# Substitutions in a minibinder against ribosomal protein eL18

The target was the large ribosomal subunit protein eL18 from Pyrobaculum aerophilum.

Target sequence: MPPNPTGPTNSQLRMLARFLRKAARANSASIWRVVAEFVEKPRRQRVIVNVGKLNRVAKEGDVVVVPGKLLAGGQLNKKIIVAAVKISPKAARKVIEAGGEVLTIPELVRKYPRGSGVRIVI

Starting binder sequence: QEKIYLTKEEMDNLLTSIYAAMYAIMDIEDGSGDPEEKQKLEDQFEEYNKIYRIALLSNPDDDD

Structure prediction before any mutation:
Amino acid sequence: MPPNPTGPTNSQLRMLARFLRKAARANSASIWRVVAEFVEKPRRQRVIVNVGKLNRVAKEGDVVVVPGKLLAGGQLNKKIIVAAVKISPKAARKVIEAGGEVLTIPELVRKYPRGSGVRIVI
Amino acid sequence: QEKIYLTKEEMDNLLTSIYAAMYAIMDIEDGSGDPEEKQKLEDQFEEYNKIYRIALLSNPDDDD
Repeated sequence: MPPNPTGPTNSQLRMLARFLRKAARANSASIWRVVAEFVEKPRRQRVIVNVGKLNRVAKEGDVVVVPGKLLAGGQLNKKIIVAAVKISPKAARKVIEAGGEVLTIPELVRKYPRGSGVRIVI
Repeated sequence: QEKIYLTKEEMDNLLTSIYAAMYAIMDIEDGSGDPEEKQKLEDQFEEYNKIYRIALLSNPDDDD
């Protein structure tokens, strides 16, 4: 693709997916393999989640991974820890304003290497 | 305070590049057998993570 679309390149996504698969093996944590599969999807199949969906499906205190883009649509009033491949600034602010925390996926893996209690939201 | 202005696309590219560097650092760290080198890489990872968060939360641009 000659245009310069926003977001990570296919090479950067492959590097993230490779890292996640290594983490899955090293920590016996199949969740990271599942996240890697979504990360590798073509642009037209990328996961897009709005914070309103997080509010509906997550519980207070949940740790969530979105294997794609997190957008600010809707309202969020639950304290959650969320990591995404890309998060809009407005979505990040809504998470913080609800008392939660925003992580990158590599940081989430560092903090929860076995993936215990981490939920995938798509 | 001094303000650095980046376009929406410039900021998005910067954030993407920092994110890519973070997972590359963790990949190199996993392959290292030297505890001192691993600690330096962990420190570098944390510095990039701090920069990523500051950049993300300092820019009010929203692409929803």

All structures and outcomes described here are computed predictions, plausible but unverified by measurement.

## Trial 1: Ala20→Gly

Ala20 lay in the binder's first helix, and its contacts were unknown because the starting design could not be placed reliably on the target. The Ala20→Gly variant was predicted to be the weaker binder, so the starting design remained the parent, the best design so far.

The variant's placement was also uncertain, leaving no contacts to explain the result.

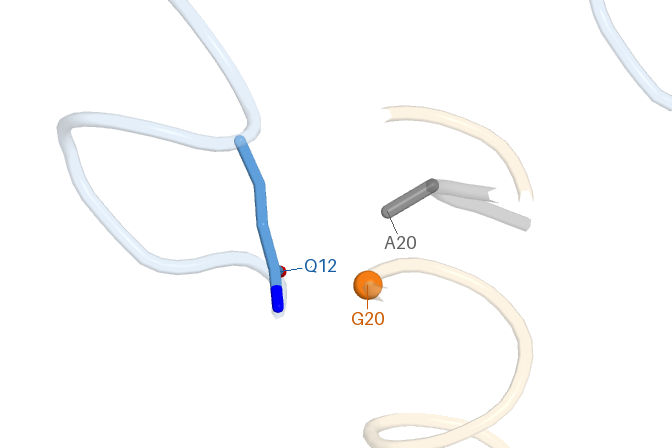
Binder substitution Ala20→Gly with target Gln12, showing the old side chain in gray, the new residue in orange and the target in blue. Each close-up shows one of several predicted models, with close polar atoms joined by dashes; the text follows the consensus of the predictions, so the two can differ.

## Trial 2: Ser58→Asp

Ser58, in the binder's second helix, likewise had no assignable contacts. With Ser58→Asp made, the design was predicted to bind far better, and it became the parent.

The binder now took up a defined position, although its Asp58 only grazed target Arg93. A negative charge near that arginine may have favored this arrangement, but so slight a contact hardly explained so large a gain.

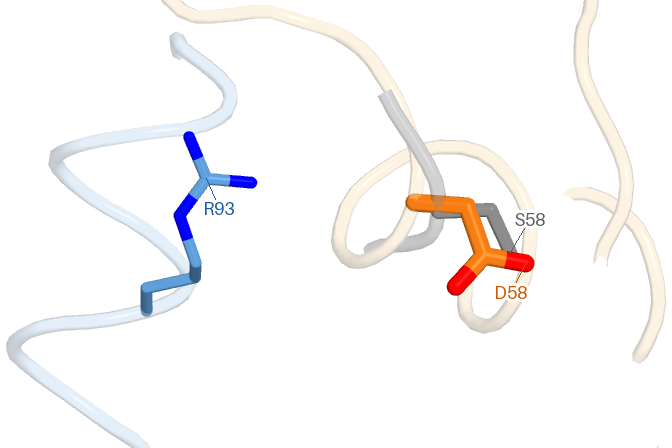
Binder substitution Ser58→Asp with target Arg93.

## Trial 3: Tyr19→Phe, Asn49→Tyr and Asn59→Met

Binder Tyr19, in the first helix, rested against target Gln12, Met15, Leu16 and Pro106. Asn49, in the second, hydrogen-bonded to target Thr104 and touched Glu107, while the binder's loop residue Asn59 contacted target Pro89 and made a backbone hydrogen bond to Arg93. Assessed with all three substitutions, the binder was predicted to underperform the parent by a wide margin.

Phe19 and Met59 kept their predecessors' partners. Tyr49 bonded instead to the backbone of target Val102 and lay against Leu103, Thr104 and Glu107, while binder Arg53 switched its salt bridge from target Glu107 to Glu101. The bulky ring may have disturbed this polar patch, though its effect was not isolated.

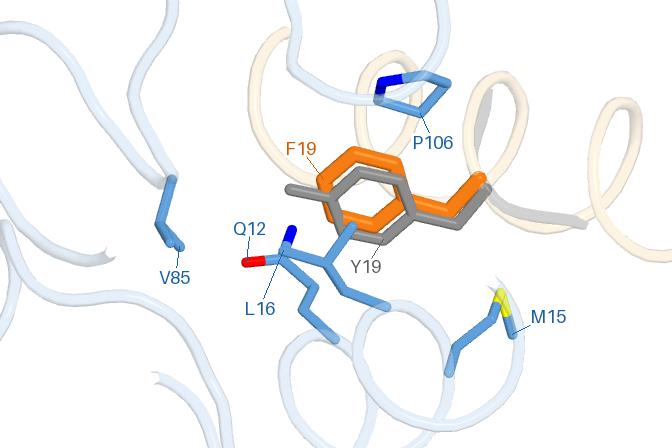
Binder substitution Tyr19→Phe with target Gln12, Met15, Leu16, Val85 and Pro106.

## Trial 4: Asp12→Glu

Binder Asp12, in the first helix, formed a salt bridge with target Lys86 and a backbone hydrogen bond to Gln12. After Asp12→Glu, the variant roughly matched the parent in predicted binding, and the parent was kept.

Glu12 preserved both interactions and added packing against target Gly7 and Lys86. Either acid apparently served, and the extra contacts brought no clear benefit.

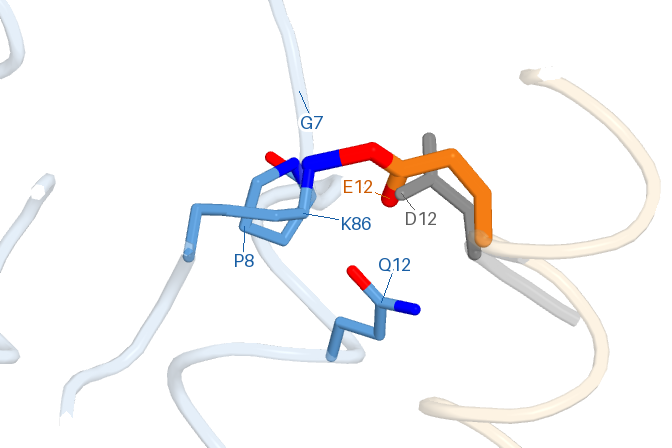
Binder substitution Asp12→Glu with target Gly7, Pro8, Gln12 and Lys86.

## Trial 5: Met11→Tyr, Asp12→Glu and Asp27→Gly

In the binder's first helix, Met11 had no stable target contact, Asp12 paired with target Lys86, and Asp27 paired with target Lys22. With the three substitutions, predicted affinity decreased relative to the parent.

The binder shifted, with Tyr11 meeting target Gln12, Glu12 hydrogen-bonding to target Ser11, and Gly27 finding no lasting partner. Losing the lysine salt bridges was a plausible cost. Since Asp12→Glu alone had been about neutral, the other substitutions or the combination were probably responsible.

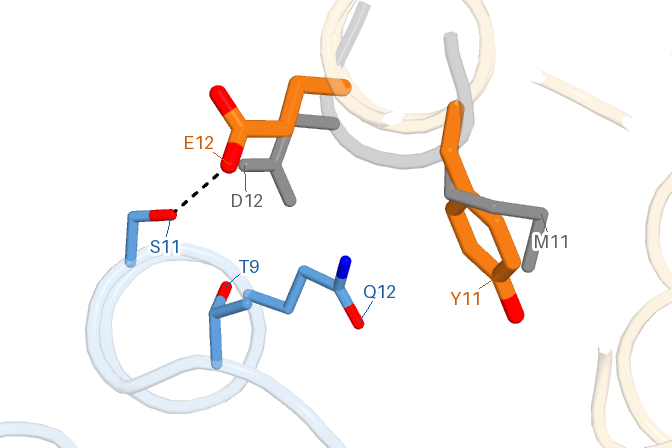
Binder substitutions Asp12→Glu and Met11→Tyr with target Thr9, Ser11 and Gln12, the parent overlaid on the new pose.

## Trial 6: Tyr19→Leu

This trial returned to binder Tyr19, which lay against target Gln12, Met15, Leu16 and Pro106. The Tyr19→Leu variant was predicted to be neither clearly stronger nor weaker than the parent, and was not carried forward.

Leu19 kept those partners except Pro106. The binder moved, and its Asp12 left target Lys86 for hydrogen bonds with Asn10 and the Ser11 backbone. An aromatic ring thus seemed dispensable at position 19.

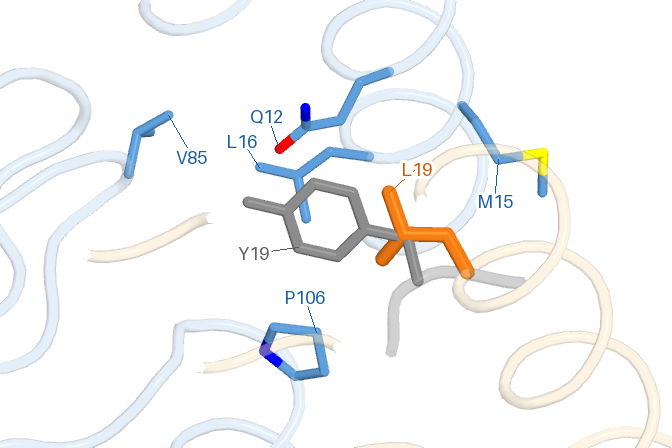
Binder substitution Tyr19→Leu with target Gln12, Met15, Leu16, Val85 and Pro106.

## Trial 7: Ala20→Tyr and Glu29→Trp

In the binder's first helix, Ala20 touched target Met15 and Glu29 formed a salt bridge with target Arg110. With both replaced by large aromatics, the design was expected to bind far worse than the parent.

It no longer had a reliable placement. Tyrosine may have been too large for the space beside target Met15, and tryptophan could not supply glutamate's charge, but these possibilities were not separated.

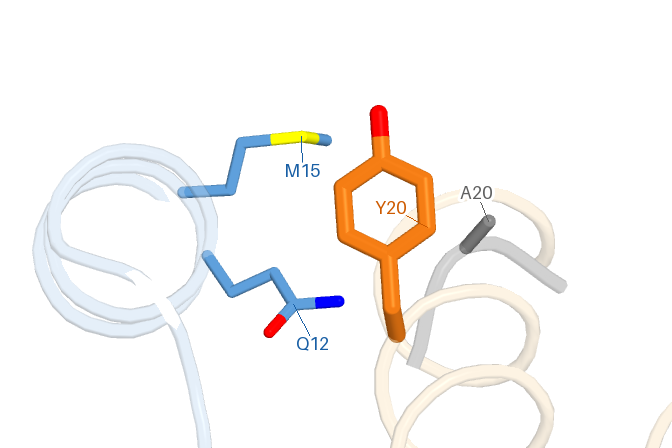
Binder substitution Ala20→Tyr with target Gln12 and Met15, the parent overlaid on the new pose.

## Trial 8: Asn59→Tyr

Binder Asn59, just beyond the second helix, touched target Pro89 and bonded through its backbone to Arg93. Once Asn59→Tyr went ahead, the parent was by far the better predicted binder.

This substitution alone left the binding arrangement undefined. The start of the binder's tail may have had little room for a rigid ring, although no dependable contacts were available to confirm that.

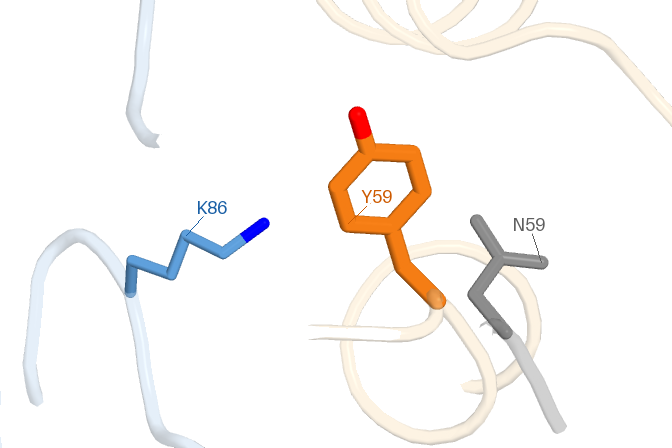
Binder substitution Asn59→Tyr with target Lys86, the parent overlaid on the new pose.

## Trial 9: Tyr19→Met, Ala20→Leu and Asp64→Leu

Binder Tyr19 and Ala20 both contacted target Met15, while the terminal Asp64 touched target Ala72 and hydrogen-bonded to Ser88. For the triple variant, computed affinity fell relative to the parent.

Met19 met target Gln12 and Leu16, Leu20 stayed on Met15, and Leu64 moved to a different target patch that included Pro8, Arg46 and Lys69. The binder shifted and its Asp12 lost the salt bridge to target Lys86. The new packing apparently failed to repay the polar interactions given up.

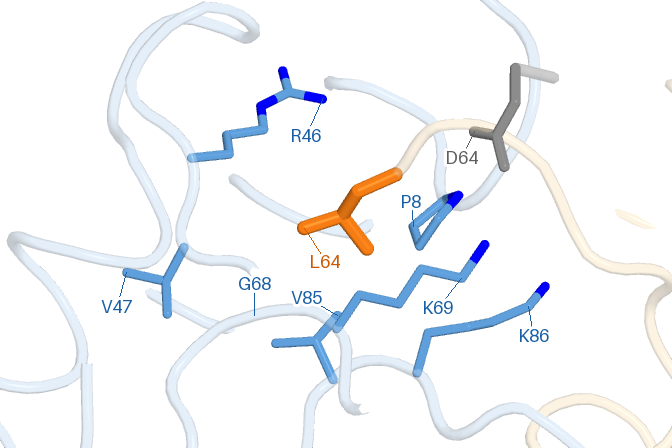
Binder substitution Asp64→Leu with target residues including Pro8, Arg46, Gly68 and Lys69, the parent overlaid on the new pose.

## Trial 10: Asn49→His and Asp61→Tyr

Binder Asn49 hydrogen-bonded to target Thr104, and Asp61, in the tail, touched target Lys90 and paired with Arg93. On assessment, the double variant underperformed the parent in modelled binding.

In a shifted pose, His49 bonded to target Glu107 instead, and Tyr61 only brushed target Pro89. Losing the Thr104 hydrogen bond, the Arg93 salt bridge or both could have caused the decline.

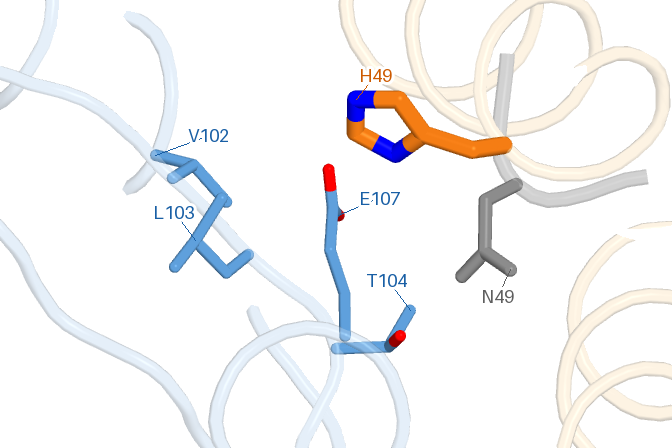
Binder substitution Asn49→His with target Val102, Leu103, Thr104 and Glu107.

## Trial 11: Tyr19→Ser, Ala20→Gly and Tyr23→Glu

Binder Tyr19 and Ala20 sat against target Met15, and Tyr23, a helical turn further on, lay across target Arg18, Phe19 and Lys22. With these substitutions made, the design was predicted to bind better, and it became the parent.

Ser19 still touched target Met15, which Gly20 scarcely reached, and Glu23 formed salt bridges with target Arg18 and Lys22. Matching an acid to this basic patch was the likeliest benefit, particularly as Ala20→Gly alone had been unfavorable in the starting design. The smaller side chains might also have eased the helix's fit, so no single substitution could be credited.

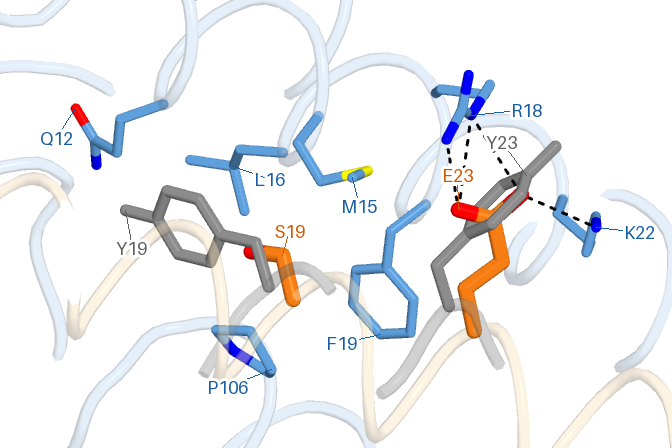
Binder substitutions Tyr23→Glu and Tyr19→Ser with target residues including Met15, Arg18, Phe19 and Lys22.

## Trial 12: Thr16→Asp and Gly20→Ala

In the new parent's first helix, Thr16 leaned on target Met15 and Gly20 skimmed it. After both were substituted, the parent remained the better binder in the prediction.

Ala20 made similarly faint contact, but Asp16 left target Met15 to hydrogen-bond with Gln12, and binder Lys8 came close to the like-charged target Lys86. That repulsion, or aspartate's poor match to a nonpolar methionine, may have outweighed the new bond.

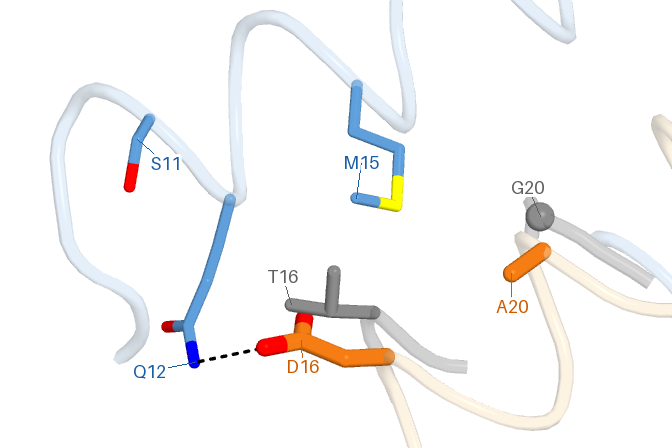
Binder substitutions Thr16→Asp and Gly20→Ala with target Ser11, Gln12 and Met15.

## Trial 13: Met26→Leu and Asp62→Tyr

Binder Met26, in the first helix, nestled against target Phe19, Lys22 and Ala23, while Asp62, in the tail, touched target Pro89. With both substitutions, predicted affinity increased slightly, and the variant became the parent.

Leu26 kept the same partners, whereas Tyr62 made no persistent contact. Leucine, being less flexible than methionine, may have filled the site at lower cost, but the contacts did not reveal which substitution helped.

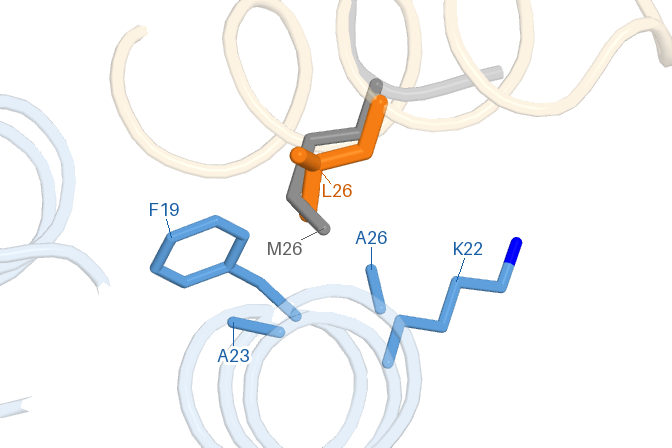
Binder substitution Met26→Leu with target Phe19, Lys22, Ala23 and Ala26.

## Trial 14: Gln1→His, Ser32→Gly and Glu36→Lys

The binder's terminal Gln1, loop residue Ser32 and second-helix Glu36 all lacked stable target contacts. The variant built with all three replaced was predicted to be about as strong as the parent, which was retained.

The new residues did not engage the target either, which probably explained the tolerance, even of a charge reversal.

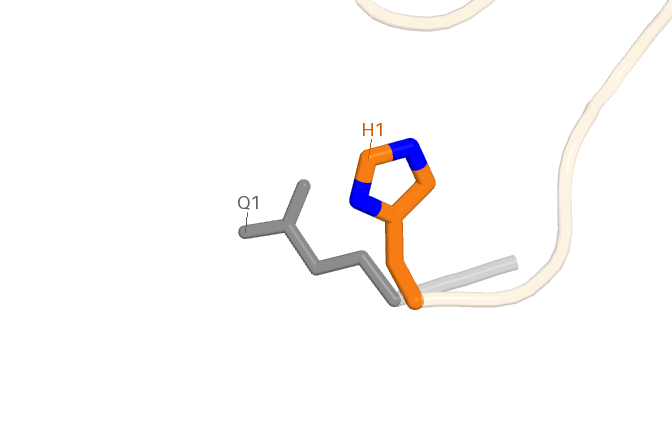
Binder substitution Gln1→His, with no target residue near enough to be drawn.

## Trial 15: Asp12→Trp, Tyr52→Ser and Asp61→Tyr

Binder Asp12 and Asp61 formed salt bridges with target Lys86 and Arg93 respectively, and Tyr52, in the second helix, rested on target Thr104. With the three substitutions made, the design was expected to bind far worse than the parent.

Trp12 lay against target Gln12, Leu13 and Val85, Ser52 hardly reached Thr104, and Tyr61 had no regular partner. The tryptophan's packing probably could not offset the lost charge pairs and ring contact.

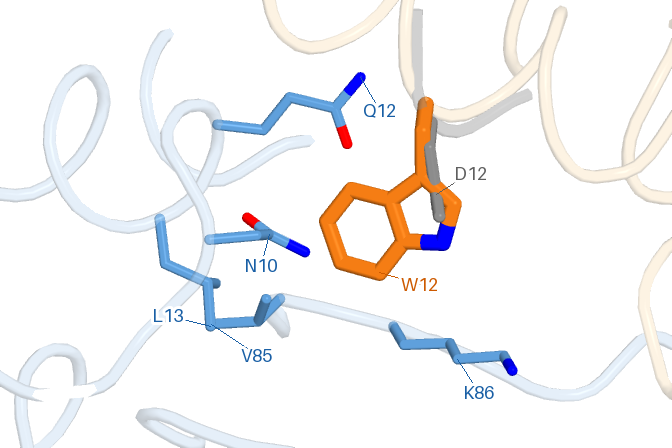
Binder substitution Asp12→Trp with target Asn10, Gln12, Leu13, Val85 and Lys86.

## The final design

The best design came from trial 13 and was predicted to bind far better than the start. It carried Tyr19→Ser, Ala20→Gly, Tyr23→Glu, Met26→Leu, Ser58→Asp and Asp62→Tyr.

Final binder sequence: QEKIYLTKEEMDNLLTSISGAMEAILDIEDGSGDPEEKQKLEDQFEEYNKIYRIALLDNPDYDD

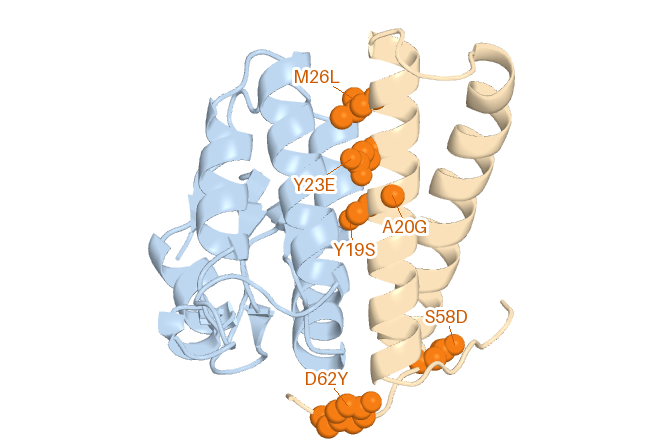
The final complex, with the target in pale blue, the binder in pale orange and side chains that differ from the start as orange spheres.

## What eL18 wants from a binder

The predictions favored acidic side chains facing the target's basic ones: binder Asp12 with target Lys86, Glu23 with Arg18 and Lys22, Asp27 with Lys22, Glu29 and Glu42 with Arg110, and Asp61 with Arg93. Binder Asp58, also near Arg93, gave the only gain traceable to a single substitution.

Between these charges they favored nonpolar packing, with binder Ile18, Met22 and Phe45 around target Pro106, Met22 and Leu26 on target Phe19, and Leu56 and Leu57 around target Ala92. Binder Asn49 and Arg53 supplied polar partners for target Thr104 and Glu107, with binder Tyr52 alongside. Near target Met15, small residues sufficed at binder positions 16, 19 and 20.

The predictions argued most directly against tyrosine at binder position 59. Designs that enlarged position 20 or 49, or removed salt-bridging acids, also fared worse, although those changes always came with others.